Designing a helical minibinder for an Acinetobacter cytoskeletal protein

The target is a polymer-forming cytoskeletal protein from Acinetobacter baumannii, possibly just one domain of it.

Target sequence: MIQRFLKLFNRKPSEIKINGKSYHGSNVVIQDDGIFIDGGCVQGLSPKIEVVINGDCDSVDTTSGNVRIEGNVGDISTVSGNVTCGDVTGDIETVTGDVRARVIKGDIETLSGDVTTR

The site runs across several strands and their connecting loops. It mixes acidic residues, serines and threonines with hydrophobic side chains such as Phe36, Val79, Val95 and Leu111. The binder has 85 residues and initially meets this surface with its first and third helices.

Starting binder sequence: MRRRLSQELVEKIKPFFNFIVRIIREGSEEDEDEIEDRFYDRFYDFMESISDDLDPDERRFIARVLGRMFMRWIRRMLRQRRRRN

In silico complex, binder last:
């Protein structure tokens, strides 16, 4: 278990594209007043938010922006944004957003969002 | 039984979700108990503000989900604090 955490935390920051603009980091937060990577604000409000993470990431928290993760992810929280990813090594919480993942190793809490695996 | 939430309710949940993330992020050097106090003060007001839209079972479920999200995030903050020497 600790080795899996170390692999996730020790990975190089992945490229994160937000509406086509490139950033790097491991933790993405999409709020009503901005988009934050590793705690730093990188964008303000946008009419449409599409986030693509080219690689693994540690966590994704989104209110309404959609996120695609090409690799694996630690924790996912979403209110209404949809998340597509590889393996989820941590927990998923969603209110209405859908999460599509390959393998989910942690806990799943959903109010009305769909969480599906392949 | 899964229920579809109204868009109006979702729009009320979003600001509270943002508040939780913000107090965790901005309070990274504060005592955990103080962060919890701010969460519960705002959480109580928020749940009261949406109670007219919910039956008792829905209210309990939403409260449980939001509380678990908060606890997970505070634990993540504590792990990150430990990594910073």
């Amino acid at each position: 278990m600790i080795q899996r955490f170390l692999k996730l935390f020790n990975r190089k920051p992945s490229e994160i594209k937000i509406n086509g603009k490139s950033y790097h980091g491991s933790n993405v937060v999409i709020q009503d007043d901005g988009i934050f990577i590793d705690g730093g604000c990188v964008q303000g409000l946008s009419p449409k938010i599409e986030v693509v993470i080219n690689g693994d990431c540690d966590s994704v928290d989104t209110t309404s922006g959609n996120v695609r993760i090409e690799g694996n992810v630690g924790d996912i929280s979403t209110v209404s944004g949809n998340v597509t990813c590889g393996d989820v090594t941590g927990d998923i919480e969603t209110v209405t957003g859908d999460v599509r993942a390959r393998v989910i190793k942690g806990d799943i809490e959903t109010l009305s969002g769909d969480v599906t695996t392949r | 039984m899964r229920r579809r939430l109204s868009q109006e309710l979702v729009e009320k949940i979003k600001p509270f979700f943002n508040f939780i993330v913000r107090i965790i992020r901005e309070g990274s050097e504060e005592d955990e108990d103080e962060i919890e106090d701010r969460f519960y003060d705002r959480f109580y007001d928020f749940m009261e503000s949406i109670s007219d839209d919910l039956d008792p079972d829905e209210r309990r479920f939403i409260a449980r989900v939001l509380g678990r999200m908060f606890m997970r995030w505070i634990r993540r903050m504590l792990r990150q604090r430990r990594r910073r020497n």

All structures and outcomes here come from computation, and none has been measured. Each step mutates the binder and compares the result with the template, the best design so far. Mutations carry forward only when a variant becomes the new template.

1. What does F17L/R25Q/I62E/R76A do? The binder's Phe17 rests on the target's Thr62, Thr63 and Val79, Arg25 contacts Gln31 and Phe36, Ile62 meets Leu111, and Arg76 bonds to Ser59 and Asp61. The set is predicted to impair binding severely and is dropped. The variant cannot be placed reliably on the target. Putting a charge beside hydrophobic Leu111 and removing a salt bridge are plausible causes, though neither is tested alone.

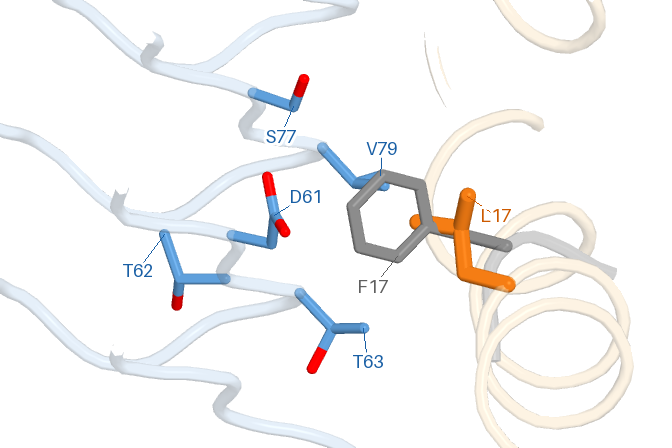
F17L, laid onto the earlier design's pose near target Thr62, Thr63 and Val79, with the old side chain gray, the new one orange and target residues blue. Only one of the repeated predictions is pictured each time, with dashes for its possible hydrogen bonds; a bond that most other predictions lack is treated as absent in the text.

2. How does L5N/V10L/K14I/P15G fare? The binder's Val10 touches the target's Thr96 and Lys14 touches Thr63, while Leu5 and Pro15 have no regular partners. Binding is predicted to be impaired, so the template stays. With no dependable pose, contacts cannot explain the result. Glycine may loosen the first helix, or the new side chains may fit poorly.

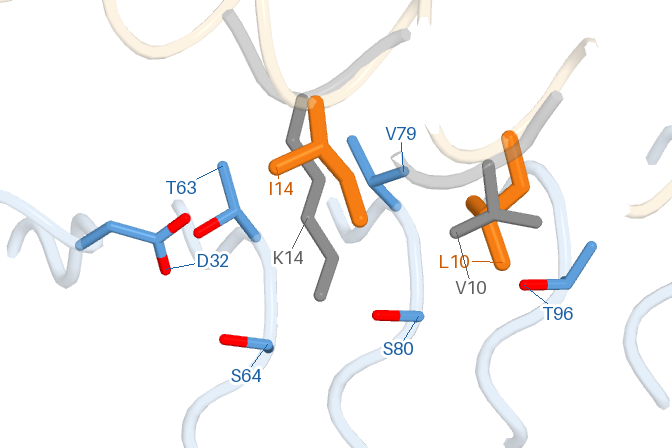
K14I and V10L, with target Thr63, Val79, Ser80 and Thr96.

3. What follows from R3M/F17L/F61L/I62R? The binder's Arg3 has no lasting contact, Phe17 lies over the target's Thr62, Thr63 and Val79, Phe61 meets Thr110 and Leu111, and Ile62 also meets Leu111. These mutations are predicted to impair binding greatly and are discarded. Again the pose is uncertain. This step and the first share both F17L and a charge at position 62, so either could be responsible.

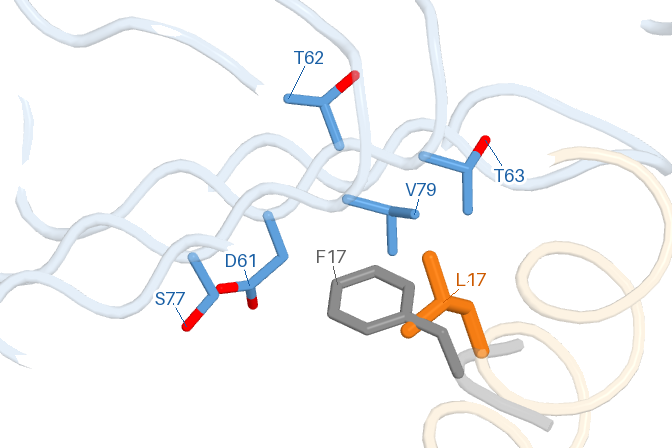
F17L, laid onto the earlier design's pose, beside target Thr62, Thr63 and Val79.

4. What comes of R3V/V21F/R84N? The binder's Val21 sits against the target's Val29 and Gln31, and neither arginine has a consistent partner. The trio is predicted to improve binding and becomes the template. Val3 forms a backbone-to-backbone hydrogen bond with the target's Leu111, Phe21 contacts Gln31 and Phe36, and Asn84 bonds to the backbone of Asp38. The binder's Val65 and Leu66 also settle against Leu111. Anchoring both ends of the chain and pairing aromatic rings may each contribute.

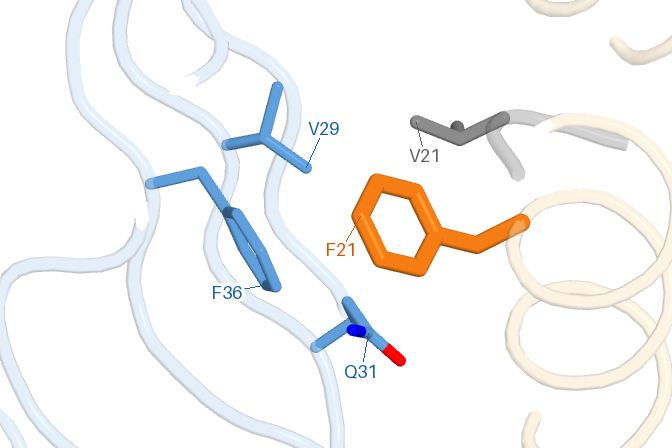
V21F, with target Val29, Gln31 and Phe36.

5. Does Q80M make a difference? The binder's Gln80, late in the third helix, leans on the target's Asn27. Predicted binding is essentially unchanged, and glutamine stays. Methionine keeps the same contact, suggesting that a flexible side chain of similar length serves equally well here.

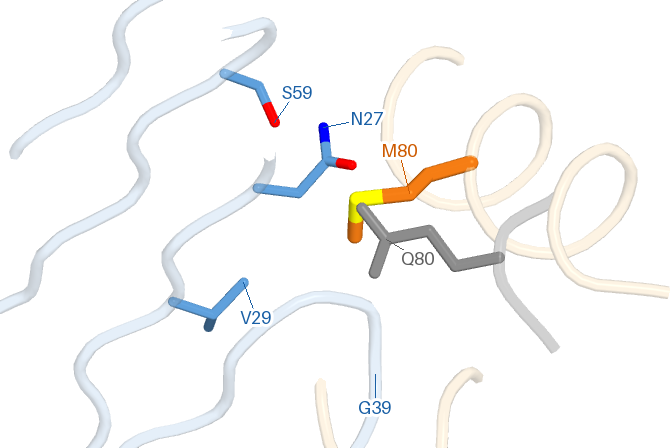
Q80M, near target Asn27, Val29 and Ser59.

6. What is the effect of L5V/I62V? In this template the binder's Leu5, in the opening loop, and Ile62, in the third helix, both touch the target's Leu111. The pair is predicted to improve binding and is carried forward. Val62 keeps that contact, while Val5 meets Val95 and Thr96 as well as Leu111. Compact hydrophobic side chains may nestle better into this patch, although the two contributions cannot be separated.

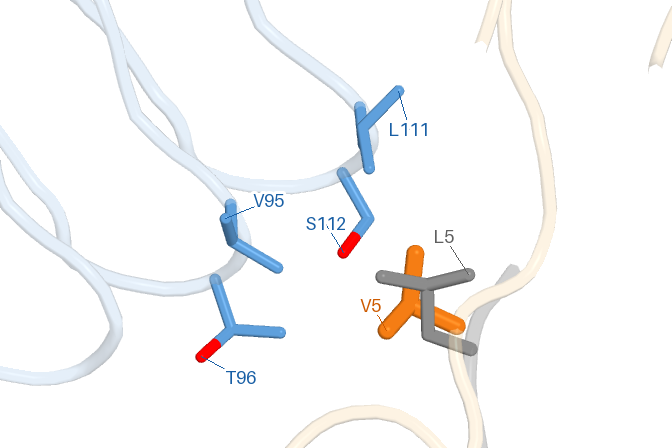
L5V, with target Val95, Thr96 and Leu111.

7. How does the binder respond to F21M/R83H? Its Phe21 covers the target's Val29, Gln31 and Phe36, while Arg83 has no regular contact. The prediction hardly moves, and the template is retained. Met21 still reaches Gln31 and Phe36, and His83 finds no partner. Position 21 apparently can manage with a sizable hydrophobic side chain that has no ring.

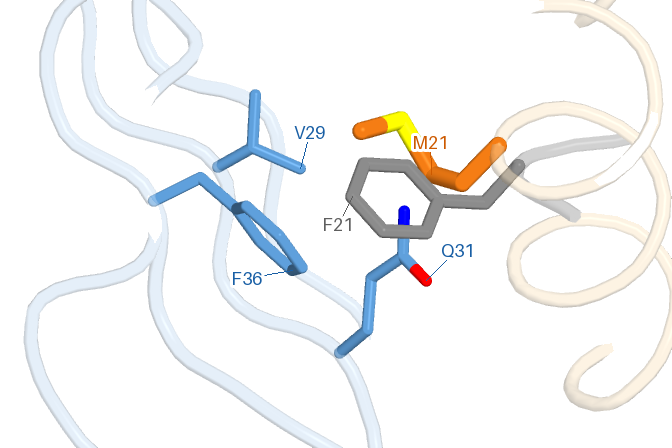
F21M, beside target Val29, Gln31 and Phe36.

8. What happens with R25L/S28P? The binder's Arg25 lies against the target's Phe36, and Ser28 sits in a loop without a target partner. Binding is predicted to stay about level, so neither mutation is kept. Leu25 preserves the contact with Phe36, and Pro28 adds none. The ring probably meets the nonpolar part of arginine, which leucine can replace.

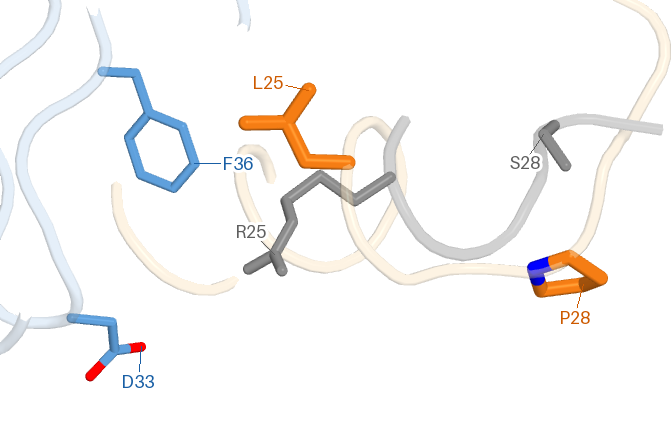
R25L and S28P, with target Asp33 and Phe36.

9. Does R79K matter? The binder's Arg79, in the third helix, makes no sustained contact with the target. No real change in binding is predicted, and the template stands. Lysine is likewise unengaged and keeps the positive charge, which would explain the small effect.

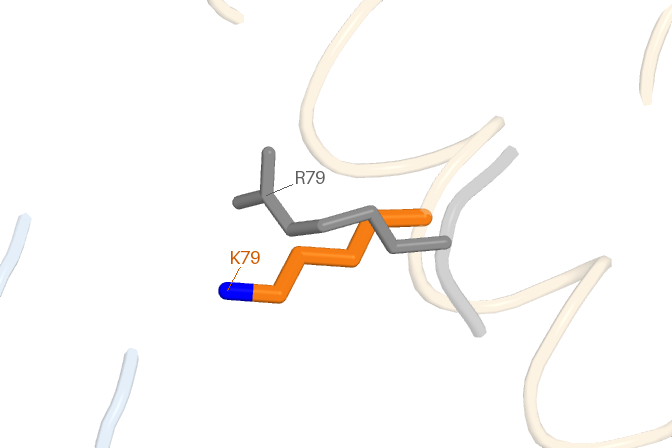
R79K, with no target residue close enough to be drawn.

10. What does N18R/I24V/R72H/W73R bring? The binder's Asn18 only grazes the target's Gln31, Asp32 and Asp33, and Ile24 has no partner. Arg72 forms salt bridges with Asp91 and Glu93, while Trp73 touches Val29 and hydrogen-bonds to Asp61. Together the mutations are predicted to improve binding, giving a new template. Arg18 forms a salt bridge with the target's Asp32, and Arg73 forms one with Asp61 while bonding to Gln31. His72 keeps a hydrogen bond to Glu93, and Val24 stays uninvolved. Repositioning positive charge along this acidic surface may help, but no single mutation can be credited.

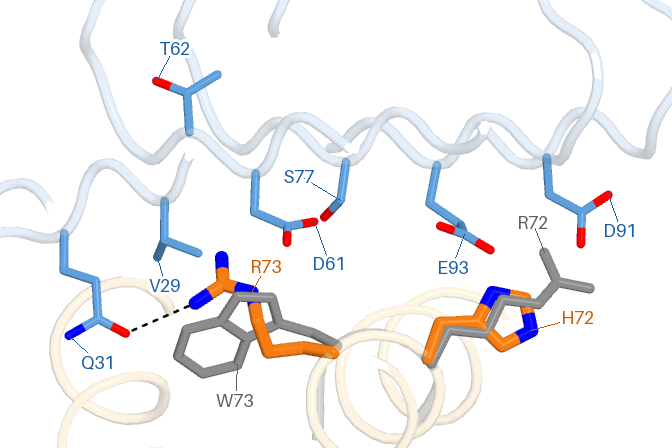
R72H and W73R, with target Gln31, Asp61, Asp91 and Glu93.

11. Where does V3Q/Q80K/R83Q lead? The binder's Val3 pairs its backbone with the target's Leu111, and Gln80 contacts Asn27 and Asp38. Arg83 makes a backbone hydrogen bond to the target's Arg4, close to the like charges of Lys7 and Arg11. The combination is predicted to impair binding sharply and is set aside. Lys80 still bonds to Asn27 and Gln83 skims Arg11, but Gln3 loses the backbone pairing, and the binder's Val5 leaves the target's Val95. Valine favors an extended backbone, so replacing it may unsettle the opening loop.

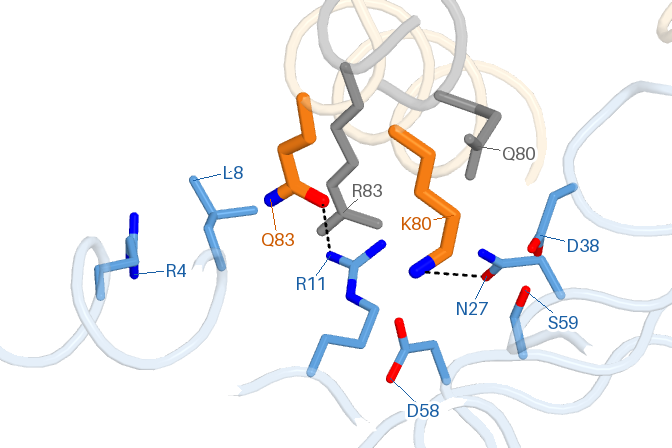
R83Q and Q80K, with target Arg4, Arg11, Asn27 and Asp38.

12. How does L66I/R82P turn out? The binder's Leu66 touches the target's Leu111, while Arg82, near the end of the third helix, has no steady partner. This pair is predicted to impair binding and is not kept. Ile66 still meets Leu111 and Pro82 makes no contact, but the binder's Val5 loses Val95 and its Arg68 loses a salt bridge to Asp107. Proline may disrupt the helix, or isoleucine's branching may shift the packing.

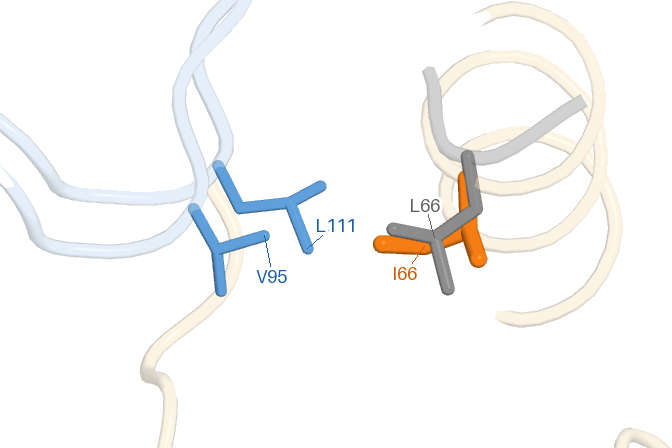
L66I, beside target Val95 and Leu111.

13. What changes with R2K/R82A? The binder's Arg2 bonds to the backbone of the target's Ser112 and Gly113 and forms a salt bridge with Asp114. Arg82 is unengaged. Predicted binding is much the same, leaving the template in place. Lys2 gives up the backbone bonds but touches Ser112 and keeps the salt bridge, so charge may be what counts. Ala82 has no partner either.

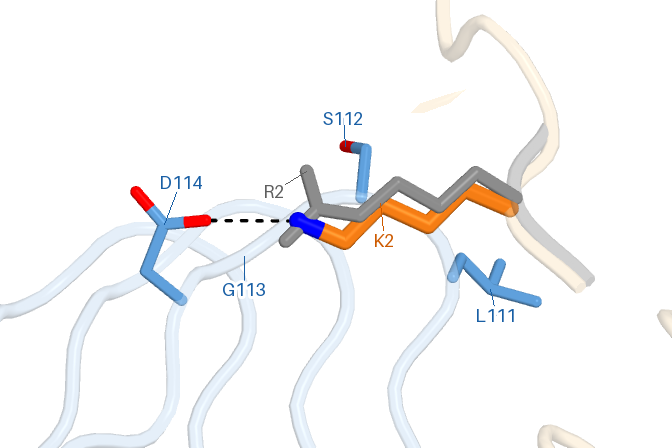
R2K, with target Ser112, Gly113 and Asp114.

14. What results from R2S/K14H/N85W? The binder's Arg2 holds the target's Ser112, Gly113 and Asp114, Lys14 rests on Thr63 and Val79, and Asn85 brushes Arg4. Binding is predicted to be impaired, and the variant is dropped. Ser2 merely grazes the target's Leu111, His14 bonds to Asp32 and keeps Thr63, and Trp85 finds no partner. Losing the Asp114 salt bridge is a reasonable suspect, since lysine preserved it with no predicted cost, but the other mutations may share the blame.

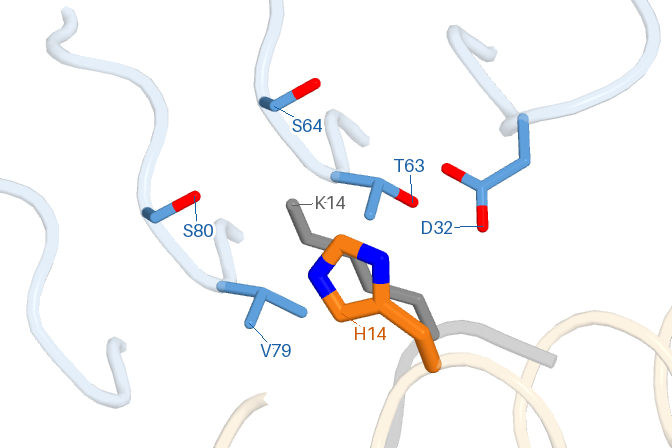
K14H, near target Asp32, Thr63 and Val79.

15. What about F61K/R79K? The binder's Phe61 touches the target's Leu111, and Arg79 has no regular partner. The mutations are predicted to improve binding, and both enter the template. Lys61 makes only glancing contact with Thr110 and Leu111, and Lys79 makes none, while the binder's Arg2 and Val3 gain packing against Ser112 and Leu111, respectively. R79K alone made little difference on an earlier template, which points to F61K. Removing the ring may give the opening loop room, or the added charge may suit the acidic target.

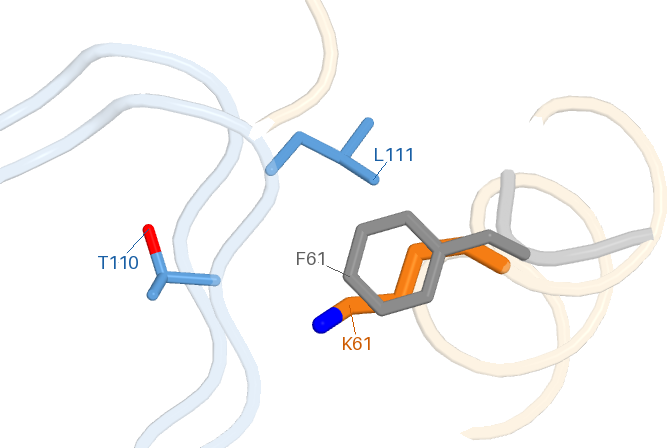
F61K, with target Thr110 and Leu111.

16. How does F17W/F21M/R73I compare? The binder's Phe17 contacts the target's Gln31, Thr63 and Val79, Phe21 meets Gln31 and Phe36, and Arg73 bonds to Gln31 and Asp61. Binding is predicted to be roughly unchanged, so the template holds. Trp17 spreads onto Asp61 and Thr62, Met21 touches Val29 and Gln31, and Ile73 lies against Asp61 and Ser77 without a salt bridge. Gains and losses may cancel, or these contacts may count for little.

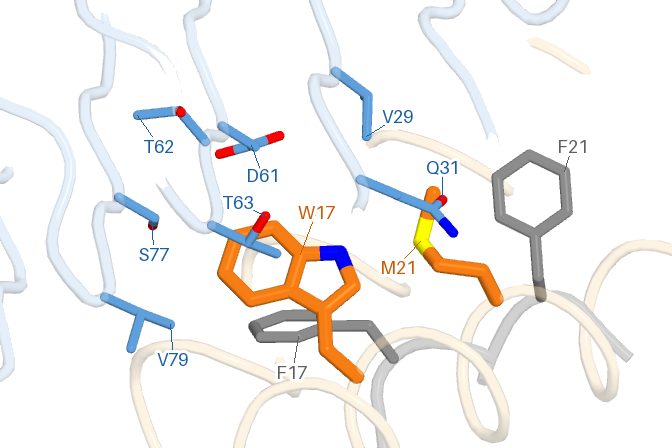
F17W and F21M, with target Val29, Gln31, Asp61, Thr62, Thr63 and Val79.

17. What does R18E/R83L do? The binder's Arg18 forms a salt bridge with the target's Asp32 and touches Asp33, while Arg83 sits near the target's positively charged Arg11. The predicted effect on binding is negligible, and neither mutation is adopted. Glu18 brings negative charge close to both aspartates, while Leu83 leaves Arg11 behind. One repulsion may have replaced another, or these charge pairings may simply be weak.

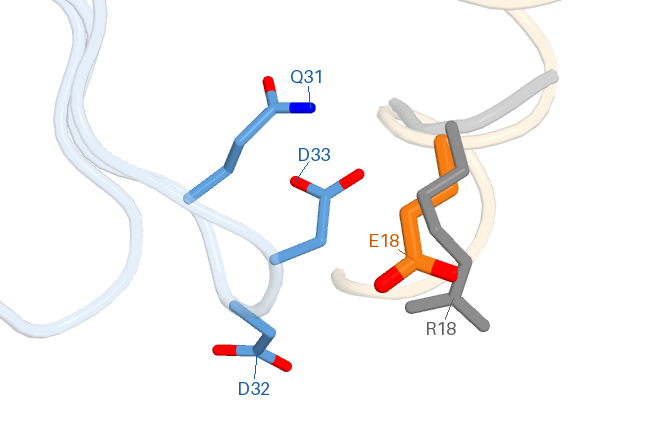
R18E, beside target Gln31, Asp32 and Asp33.

18. And R2K/R73G? The binder's Arg2 engages the target's Ser112 and Asp114, and Arg73 bonds to Gln31 and Asp61. Binding is predicted to remain comparable, and both arginines stay. Lys2 again keeps the Asp114 salt bridge. Gly73 has no lasting contact, but the binder's Phe17 now reaches Asp61 and Thr62. As in step 16, position 17 may compensate for the missing arginine.

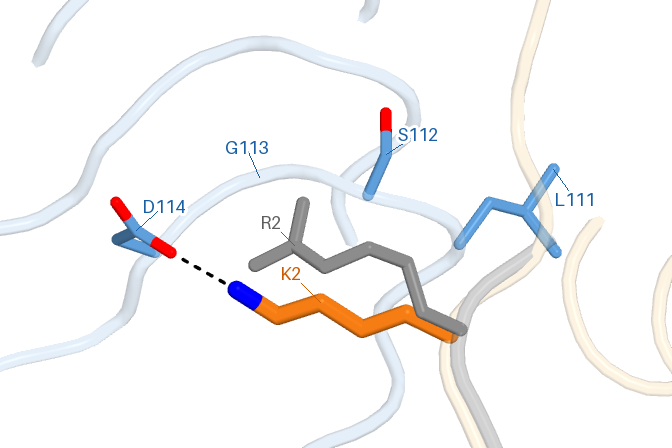
R2K, near target Leu111, Ser112 and Asp114.

19. What is the effect of F17A? The binder's Phe17, in the first helix, lies against the target's Gln31, Thr63 and Val79. This single mutation is predicted to improve binding and is kept. Ala17 makes a backbone hydrogen bond to Gln31. The binder's Arg73 trades its bond to Gln31 for one to the backbone of Thr62, while Lys14 regains Thr63 and Arg25 regains Phe36. Removing the ring may let neighboring side chains seat better. It also suggests that loss of the ring alone does not explain steps 1 and 3, although those used leucine on a different template.

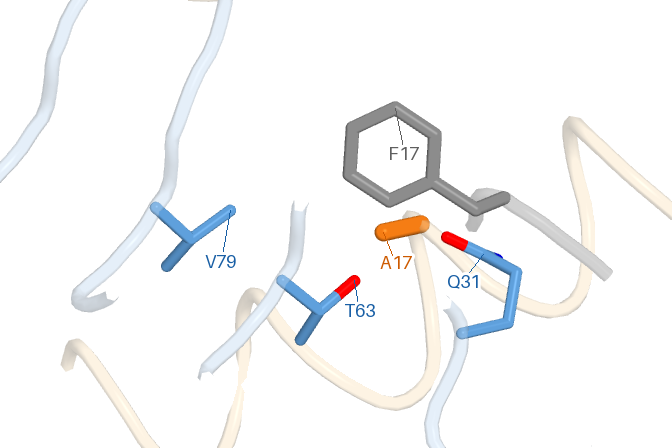
F17A, with target Gln31, Thr63 and Val79.

The best design combines the mutations from steps 4, 6, 10, 15 and 19. It is predicted to bind far better than the starting design, with a confidently modelled interface.

Final binder sequence: MRVRVSQELVEKIKPFARFIFRIVREGSEEDEDEIEDRFYDRFYDFMESISDDLDPDERRKVARVLGRMFMHRIRRMLKQRRRNN

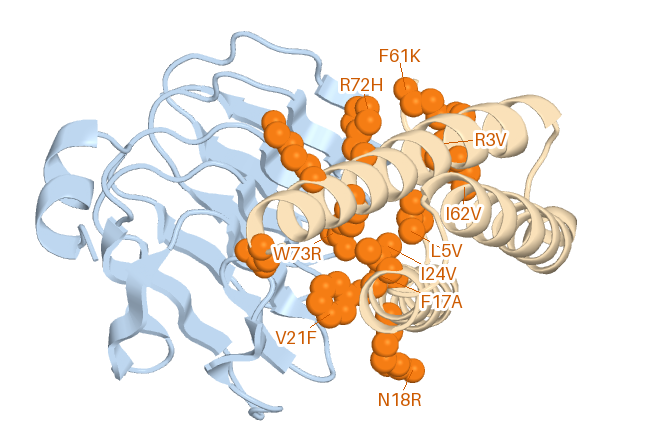
The whole final complex, with the target pale blue, the binder pale orange and side chains that differ from the start shown as orange spheres.

What does this target want from a binder? The predictions favor compact hydrophobic side chains around its Val95 and Leu111. Valines at binder positions 3, 5, 62 and 65 fill this region, with Val3 pairing its backbone to Leu111 and an arginine or lysine at position 2 reaching Asp114. Lysine appears preferable to phenylalanine at nearby position 61.

Along the first helix, the predictions favor alanine at 17 and a large hydrophobic residue at 21, facing the target's Gln31 and Phe36. The binder's Ile13 covers the target's Val79 and Val95, and Lys14 meets Thr63. The third helix answers the target's acidic strands with Arg64, Arg68, His72, Arg73 and Arg76, and its Gln80 and Asn84 bond to the backbone of the target's Asp38. Not every salt bridge seems essential, since Arg18 and Arg73 can each be replaced with little predicted change.

The predictions argue against charge at position 62, glutamine at 3, loss of the positive charge at 2, and proline late in the third helix. Each of these appears only alongside other mutations, so they remain inferred cautions.